Recognition of a bacterial short-chain enoyl-CoA hydratase by a nanobody

This site on a bacterial short-chain enoyl-CoA hydratase posed a problem of mixed chemistry. Charged side chains lay among hydrophobic ones on a surface made largely of loops, so a binder had to cover nonpolar groups without stripping too much water from the charges beside them.

Target sequence: MGFVKLEQQGSVGILTIDRPEALNALNSQVLADLDATLDQIEANESIYVVILTGAGRSFVAGADIAEMKEFSSIDGKRFGVRGGSVFLKLENLSKPVIAAINGFALGGGCELAMSCDIRLASEKAKFGQPEVGLGITPGFGGTQRLPRIVGVSKAMELILTGKVIGASEAQTIGLVSYVYPPEELMDKALELANAICQNAQIAVCESKKCIRMGMQTDIATGSAFEAEAFGVTCGTADKNEGMGAFLEKRAEKHFQNK

Starting nanobody (VHH) sequence: QVQLQESGGGLVQPGGSLRLSCAASGGTFSTLVMSWVRQAPGEGREWVSSIDVEDGTTFYADSVKGRFTIARDNVKNTLYLLMDSLKSDDTAVYYCAKADMNPKGIITIHWGQGTQVTVSS

In silico complex, binder last:
């Protein structure tokens, strides 16, 4: 079942949550389709950068309440582990992921956006973690990612009140990098993705890995990990091409991603 | 309690036209989006079109773009789907859907009972 579409434009994979009649709400099948599609992206060497967006008015407007209403305690835990593992897979994808947040990013949708590497938003985007209004916590990592992104005090305010904020406030607090008119959002996301695609892709992927892994430990350990990754990239053909082009004063670089 | 009543389905020849209506009643606070979804026999549901209730922006599935038009009458609280250039592949039960958000930011989807559209020669 295709609740998740993958289209390719050059070296850019466009990953679309395609359940717009439900404002792209996450259920077990949407999570399974996303999980499977992330495996396809990881294995596809022709995709360098991913743009994640939603079909229609919404990015993702939460998780499916009808599915969750019948959960036992164990059902809820398993659902949280499943969704959390899919979002961790997205976060740890070897390729950069740009969220093009075209509309509502609420609950699990806000959590999905925070699992991406870079967030761009439409002026129509709305953000929030409203789960406490249903008597539950955020279930897909919102209590962990939000304070790391916007600071603890703002994260407490947003999560404990469940309030919804607009794109301008989201930019001000650091939740998104840029806000655009709705009609420009995808062009701006493609512009950023293509800028990344022009670089040596092993170096891009290793740099993401360094940032992601390093932020989970102390700076000394993170720096040691970075030195290993630096050494790995020194062994690539692209290092020789990049440095060679610079020393020979050539404007063009011909990366082979190896 | 929100109620959605579809009408306007029927039998039509290929190339023909139909207009579906969905009368909405019952109060909720904020309707965000109204949509048409279809289901052919033995197949999963397929999203057809949506309209943003606040600003009237319309969205269409690729399979219907250029042939179908969604519209909403705010006075009558009625959603329409104008279907032109109908094909046999458009044969399905068509459902109206309404996405509401309560004051706490929680989204609820309401569905109608559906209306049958049959395109055959």
């Amino acid at each position: 079942m295709g609740f998740v579409k993958l289209e390719q434009q050059g070296s850019v994979g466009i990953l679309t949550i395609d359940r717009p009649e439900a404002l792209n709400a996450l259920n077990s099948q949407v999570l399974a389709d996303l999980d499977a599609t992330l495996d396809q992206i990881e294995a596809n060497e022709s995709i360098y950068v991913v743009i994640l967006t939603g079909a229609g008015r919404s990015f993702v407007a939460g998780a499916d309440i009808a599915e969750m209403k019948e959960f036992s305690s164990i059902d809820g835990k398993r659902f949280g582990v499943r969704g959390g593992s899919v979002f961790l897979k997205l976060e740890n994808l070897s390729k950069p992921v740009i969220a093009a947040i075209n509309g509502f990013a609420l609950g699990g949708g806000c959590e999905l956006a925070m699992s991406c590497d870079i967030r761009l938003a439409s002026e129509k985007a709305k953000f929030g973690q409203p789960e406490v209004g249903l008597g539950i916590t955020p279930g897909f990592g919102g209590t962990q990612r939000l304070p790391r992104i916007v600071g603890v005090s703002k994260a407490m305010e947003l999560i404990l009140t469940g309030k919804v904020i607009g794109a301008s406030e989201a930019q001000t607090i650091g939740l998104v990098s840029y806000v655009y008119p709705p009609e420009e959002l995808m062009d701006k996301a493609l512009e950023l993705a293509n800028a990344i695609c022009q670089n040596a892709q092993i170096a891009v992927c290793e740099s993401k890995k360094c940032i992601r892994m390093g932020m989970q430990t102390d700076i000394a350990t993170g720096s040691a990990f970075e030195a290993e990754a630096f050494g790995v990239t020194c062994g690539t053909a692209d290092k020789n091409e990049g440095m060679g082009a610079f020393l020979e004063k050539r404007a063009e670089k011909h990366f082979q991603n190896k | 309690q929100v109620q959605l009543q579809e009408s306007g389905g029927g039998l039509v020849q290929p190339g023909g036209s139909l207009r579906l209506s969905c009368a909405a009643s019952g109060g909720t606070f904020s309707t965000l989006v109204m949509s048409w979804v279809r289901q052919a026999p033995g197949e999963g549901r397929e999203w057809v079109s949506s309209i943003d209730v606040e600003d009237g922006t319309t969205f269409y599935a690729d399979s219907v773009k250029g042939r179908f038009t969604i519209a909403r009458d705010n006075v009558k609280n009625t959603l329409y789907l104008l279907m032109d250039s109908l094909k046999s592949d458009d044969t399905a039960v068509y459902y109206c859907a309404k996405a509401d958000m309560n004051p706490k930011g929680i989204i609820t989807i309401h569905w109608g009972q559906g209306t049958q559209v049959t395109v055959s020669s």

All structures and outcomes here came from computer prediction, not from laboratory measurement. Residues are numbered sequentially along each chain, not by an antibody scheme. Each step made one edit to the binder, in its framework or a binding loop (CDR1, CDR2 or CDR3), and ranked the variant against the best design so far.

1. Glutamine in place of Phe59, in CDR2, was predicted to destabilize the complex. The phenyl ring had rested against target Gly56 and Arg57, whereas glutamine only grazed Ala55 and Gly56. A flat ring probably covered the glycine backbone and the arginine side chain better than a flexible, polar amide could. Phenylalanine stayed.

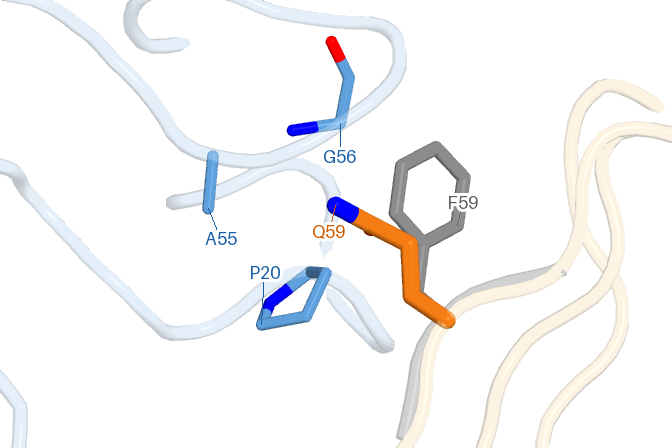
Glutamine (orange) in place of Phe59 (gray), with the old binder laid onto the new pose and target Pro20, Ala55 and Gly56 in blue. Only one of the repeated predictions is pictured each time, with dashes for its possible hydrogen bonds; the discussion ignores those that don't recur across predictions.

2. With alanine in place of Val33, in CDR1, predicted binding was about the same. Valine had contacted target Leu23 and Arg57, while alanine kept only a faint touch on Leu23. The binder's neighboring Leu32 now met Leu23, which may have offset the loss. The edit was not kept.

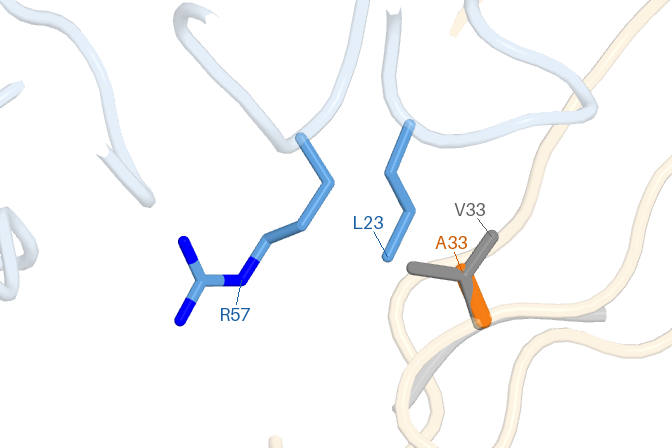
Alanine in place of Val33, with target Leu23 and Arg57.

3. Valine in place of Ala99, in CDR3, left predicted affinity essentially unchanged. Both side chains lay against target Leu23. There appeared to be room for a branched hydrophobic group, but it engaged no new partner, and alanine was retained.

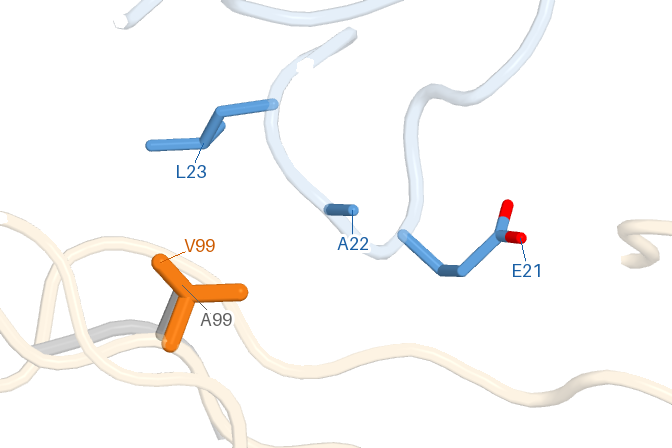
Valine in place of Ala99, with target Glu21, Ala22 and Leu23.

4. Arginine in place of Lys104, in CDR3, held computed binding level. Lysine had only skimmed target Pro130, Gly133 and Gly162, and arginine did likewise. None of these residues offered an acidic side chain for either cation to pair with. Lysine remained.

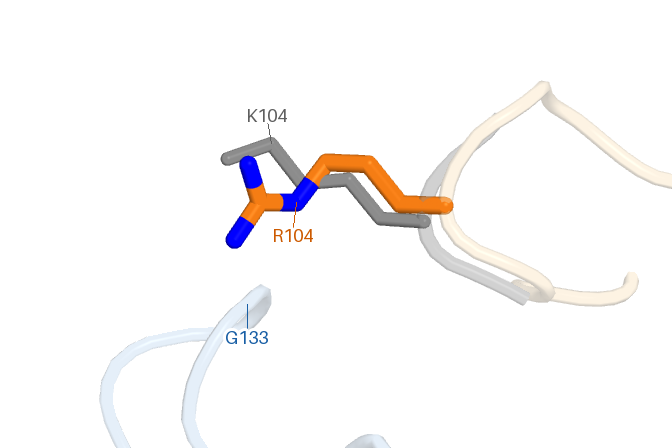
Arginine in place of Lys104, with target Gly133.

5. With lysine in place of Ser35, in CDR1, predicted affinity fell steeply. Serine had sat against target Glu21, where a positive charge might have seemed welcome, but the variant could not be placed reliably on the target, so its contacts were unknown. Binder Val37, Trp47 and Trp111 also surrounded that glutamate in the starting design, which suggested too little room for a long side chain. The edit was discarded.

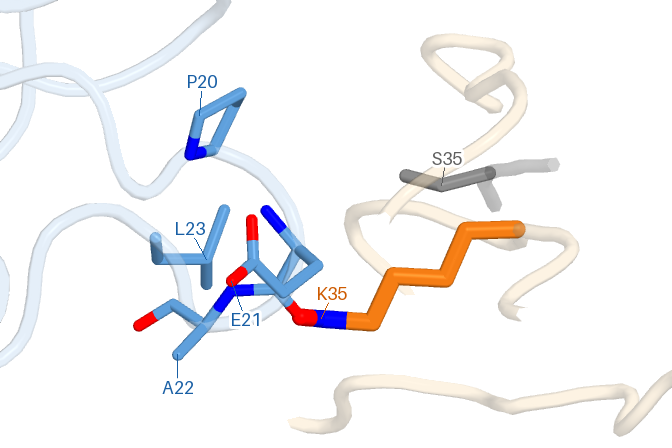
Lysine in place of Ser35, with target Pro20, Glu21, Ala22 and Leu23.

6. Glutamine in place of Lys104 made no appreciable difference to predicted binding. The neutral amide still brushed target Pro130 and Gly162, though no longer Gly133. The positive charge therefore seemed to contribute little, and the starting design stood.

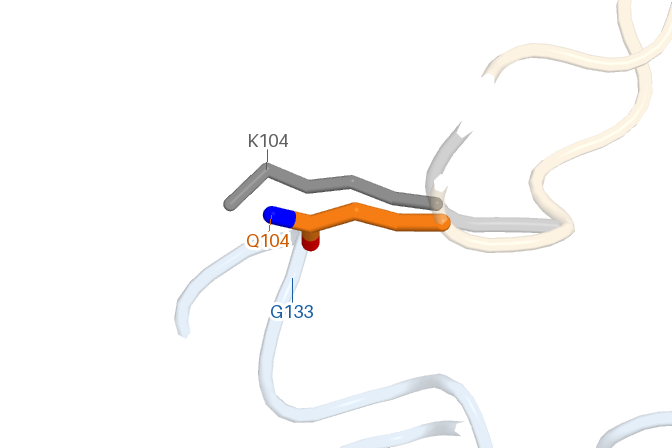
Glutamine in place of Lys104, with target Gly133.

7. Tryptophan in place of Lys104 was predicted neither to stabilize nor to destabilize the complex. Of lysine's glancing contacts, only that with target Pro130 survived. The large indole ring apparently found no surface to cover from this position, and it was not adopted.

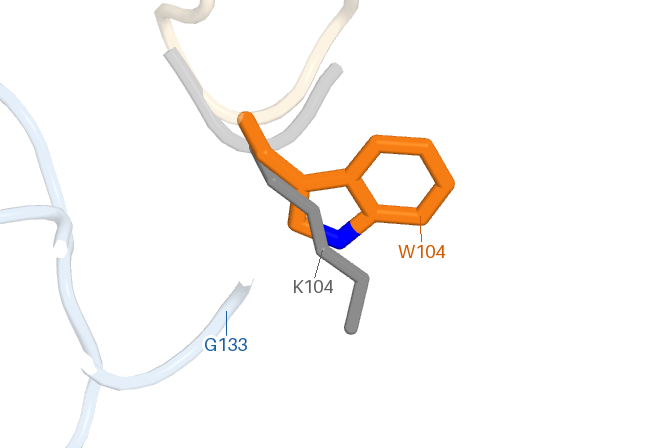
Tryptophan in place of Lys104, with target Gly133.

8. With proline in place of Ile107, in CDR3, predicted binding was stronger. Isoleucine had pressed against target Leu23, whereas proline touched Leu23, Ala61 and Ile65 only lightly, so the contacts did not explain the gain. Proline restricts backbone rotation and may have favored a loop shape suited to the site. This variant became the best design so far.

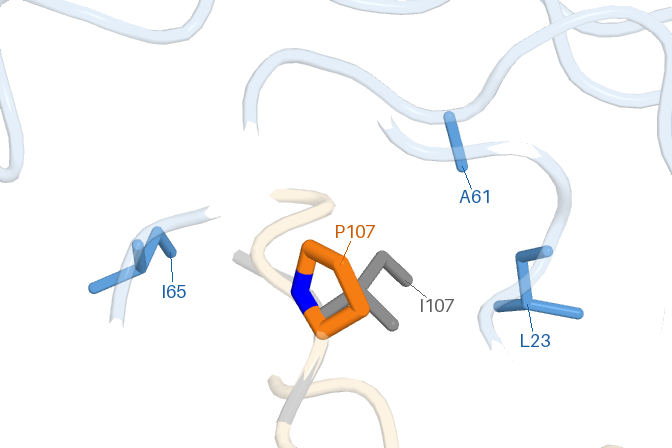
Proline in place of Ile107, with target Leu23, Ala61 and Ile65.

9. Phenylalanine in place of Ile106, in CDR3, left computed binding about where it was. In the proline-containing design, isoleucine lay against target Ile65 and Leu134. The ring kept those partners and added Pro130 and Glu131, but isoleucine perhaps already supplied most of the useful hydrophobic contact. It was retained.

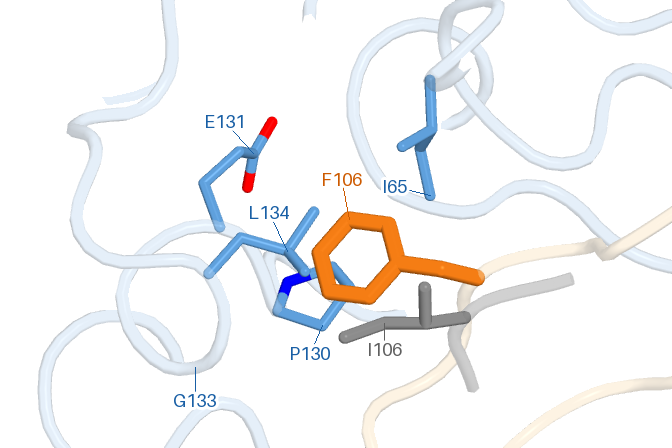
Phenylalanine in place of Ile106, with target Ile65, Pro130, Glu131 and Leu134.

10. With tyrosine in place of Phe59, predicted affinity held steady. Tyrosine covered target Gly56 and Arg57 just as phenylalanine had. Set beside the loss with glutamine, this suggested that the aromatic ring mattered and that the hydroxyl was merely tolerated. The edit was not carried forward.

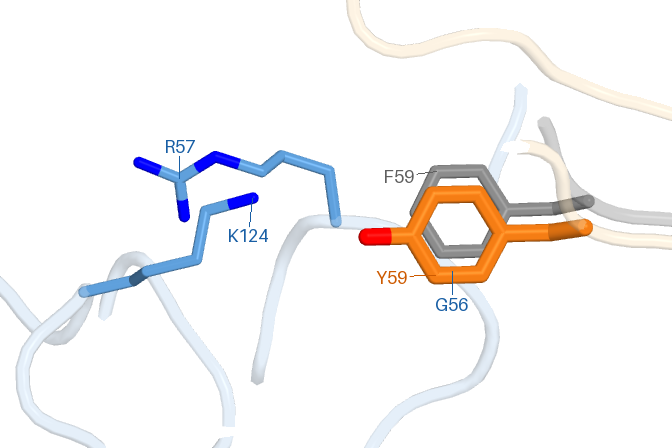
Tyrosine in place of Phe59, with target Gly56, Arg57 and Lys124.

11. Valine in place of Ile109, in CDR3, was predicted to stabilize the complex. Both residues rested on target Ala22, so no change of partner accounted for the result. Valine, similarly branched but one carbon smaller, may have fitted against the alanine with less crowding. Val109 joined Pro107 in the best design so far.

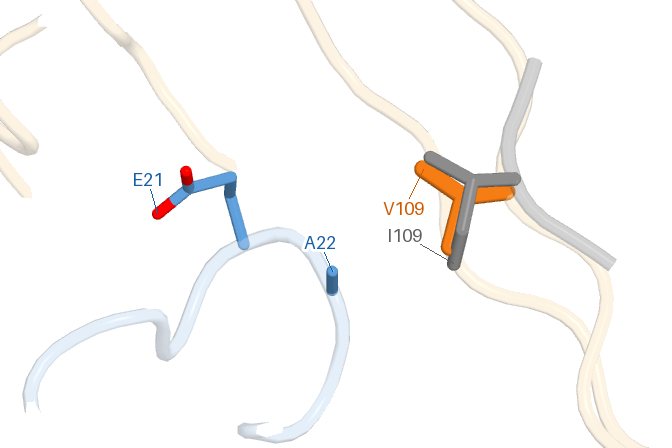
Valine in place of Ile109, with target Glu21 and Ala22.

12. Glutamate in place of Leu32, in CDR1, had little effect on predicted binding. Leucine had leaned on target Phe104, while glutamate made no lasting contact with the target, in keeping with a carboxylate's preference for water. Binder Thr31 came to lie against Phe104, possibly compensating. Leucine was kept.

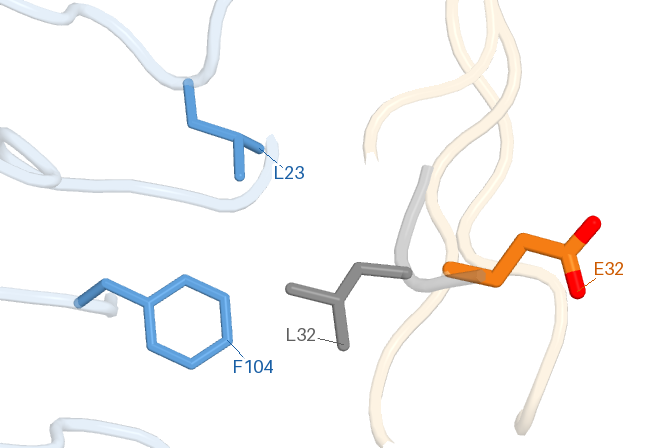
Glutamate in place of Leu32, with target Leu23 and Phe104.

13. With valine in place of Ile106, computed binding scarcely moved. Isoleucine at this stage contacted target Ile65, Pro130 and Leu134, and the shorter valine gave up Pro130. Valine, isoleucine and phenylalanine all reached Ile65 and Leu134, which may be why they performed alike. Isoleucine stayed.

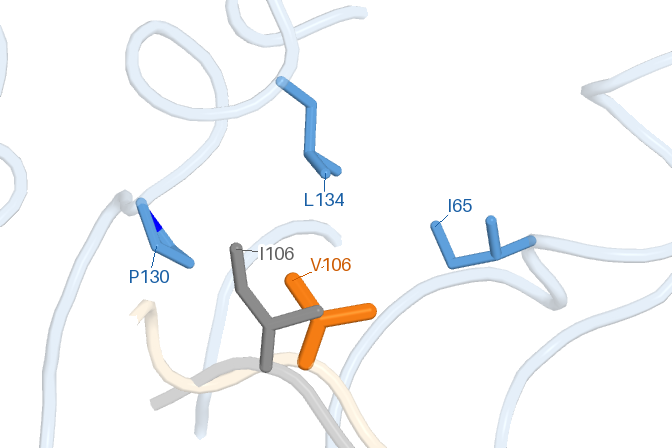
Valine in place of Ile106, with target Ile65, Pro130 and Leu134.

14. Tryptophan in place of Met101, in CDR3, made predicted binding weaker. Methionine lay against target Phe104 and Leu106, as did tryptophan, and binder Pro107 even gained firmer contact with target Leu23. The contacts thus gave no clear reason for the loss, although a rigid indole may have adapted to this surface less easily than a flexible thioether. Methionine was retained.

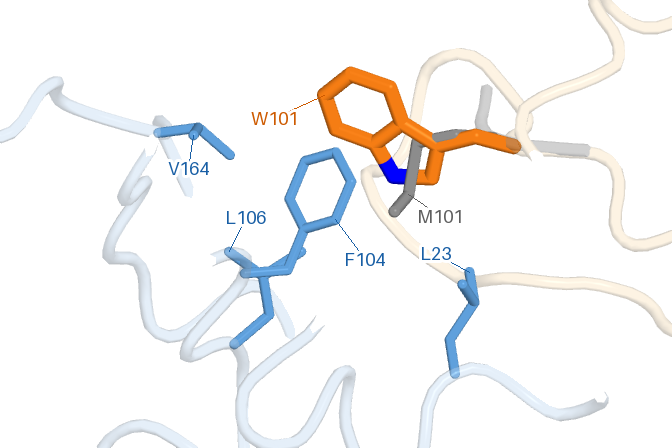
Tryptophan in place of Met101, with target Leu23, Phe104, Leu106 and Val164.

15. Arginine in place of Lys104, now alongside Pro107 and Val109, again left predicted affinity much the same. Lysine grazed target Pro130, Gly162 and Val164, and arginine extended this loose contact to Gly133 and Thr161. Like the other residues tried here, it seemed too peripheral to matter, and it was not kept.

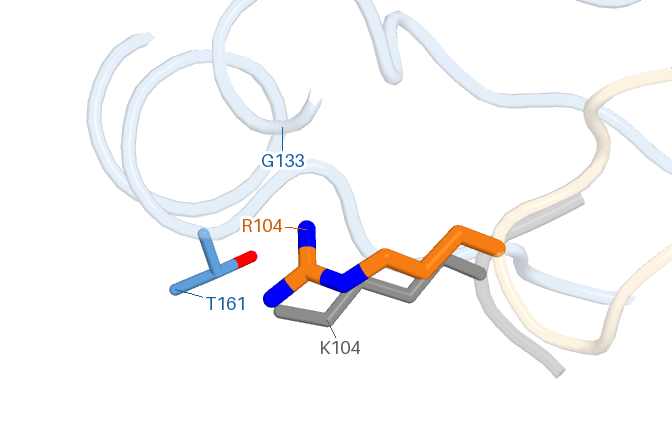
Arginine in place of Lys104, with target Gly133 and Thr161.

16. With tryptophan in place of Gly105, in CDR3, computed binding went up. Glycine had made only marginal contact with target Leu106, Pro130 and Val164, whereas the indole settled onto Leu106 and Val164. Binder Met101 lost its contact with Leu106, but covering these aliphatic side chains with a broad ring probably more than repaid the loss. The edit was kept.

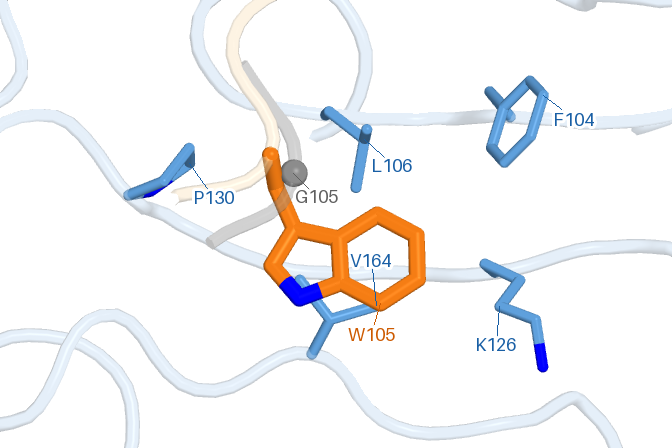
Tryptophan in place of Gly105, with target Phe104, Leu106, Pro130 and Val164.

The best design overall combined Trp105, Pro107 and Val109, all in CDR3. Its interface was modelled with confidence, and its predicted binding was far stronger than that of the starting design.

Final nanobody sequence: QVQLQESGGGLVQPGGSLRLSCAASGGTFSTLVMSWVRQAPGEGREWVSSIDVEDGTTFYADSVKGRFTIARDNVKNTLYLLMDSLKSDDTAVYYCAKADMNPKWIPTVHWGQGTQVTVSS

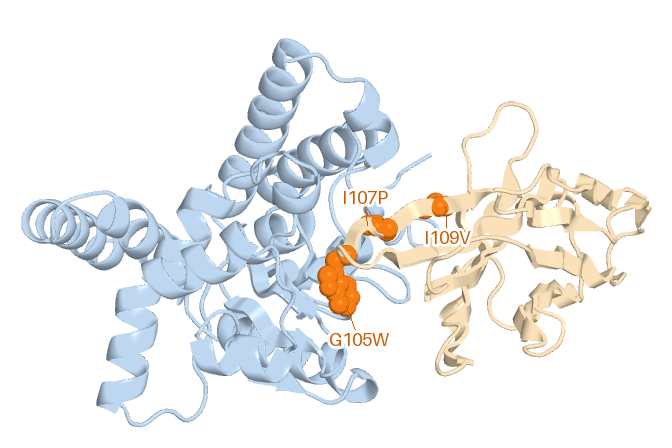
The final complex, with the target pale blue, the binder pale orange and the side chains that differ from the start as orange spheres.

Against this target, the predictions favored a CDR3 with well-fitted hydrophobic side chains: tryptophan at 105 over target Leu106 and Val164, a compact valine at 109 against Ala22, and methionine at 101 against Phe104. Proline was preferred at binder position 107, perhaps for loop shape. Position 106 accepted nonpolar residues of several sizes against target Ile65 and Leu134, and positions 33 and 99 accepted alanine or valine near target Leu23.

Elsewhere, the predictions favored an aromatic ring at binder position 59 over target Gly56 and Arg57, and the small serine at 35 beside target Glu21. Binder Val37, Trp47 and Trp111 also contacted that glutamate, while binder Asp52 and Asp55 formed salt bridges with target Arg57 and Lys124, respectively. No step tested these residues, or the possible repulsion between binder Asp62 and target Glu7.

The edits to avoid were lysine at 35 above all, then glutamine at 59 and tryptophan at 101, while changing charge or size at binder position 104 gained nothing. Added bulk raised predicted affinity only where a glycine had left hydrophobic target surface within reach.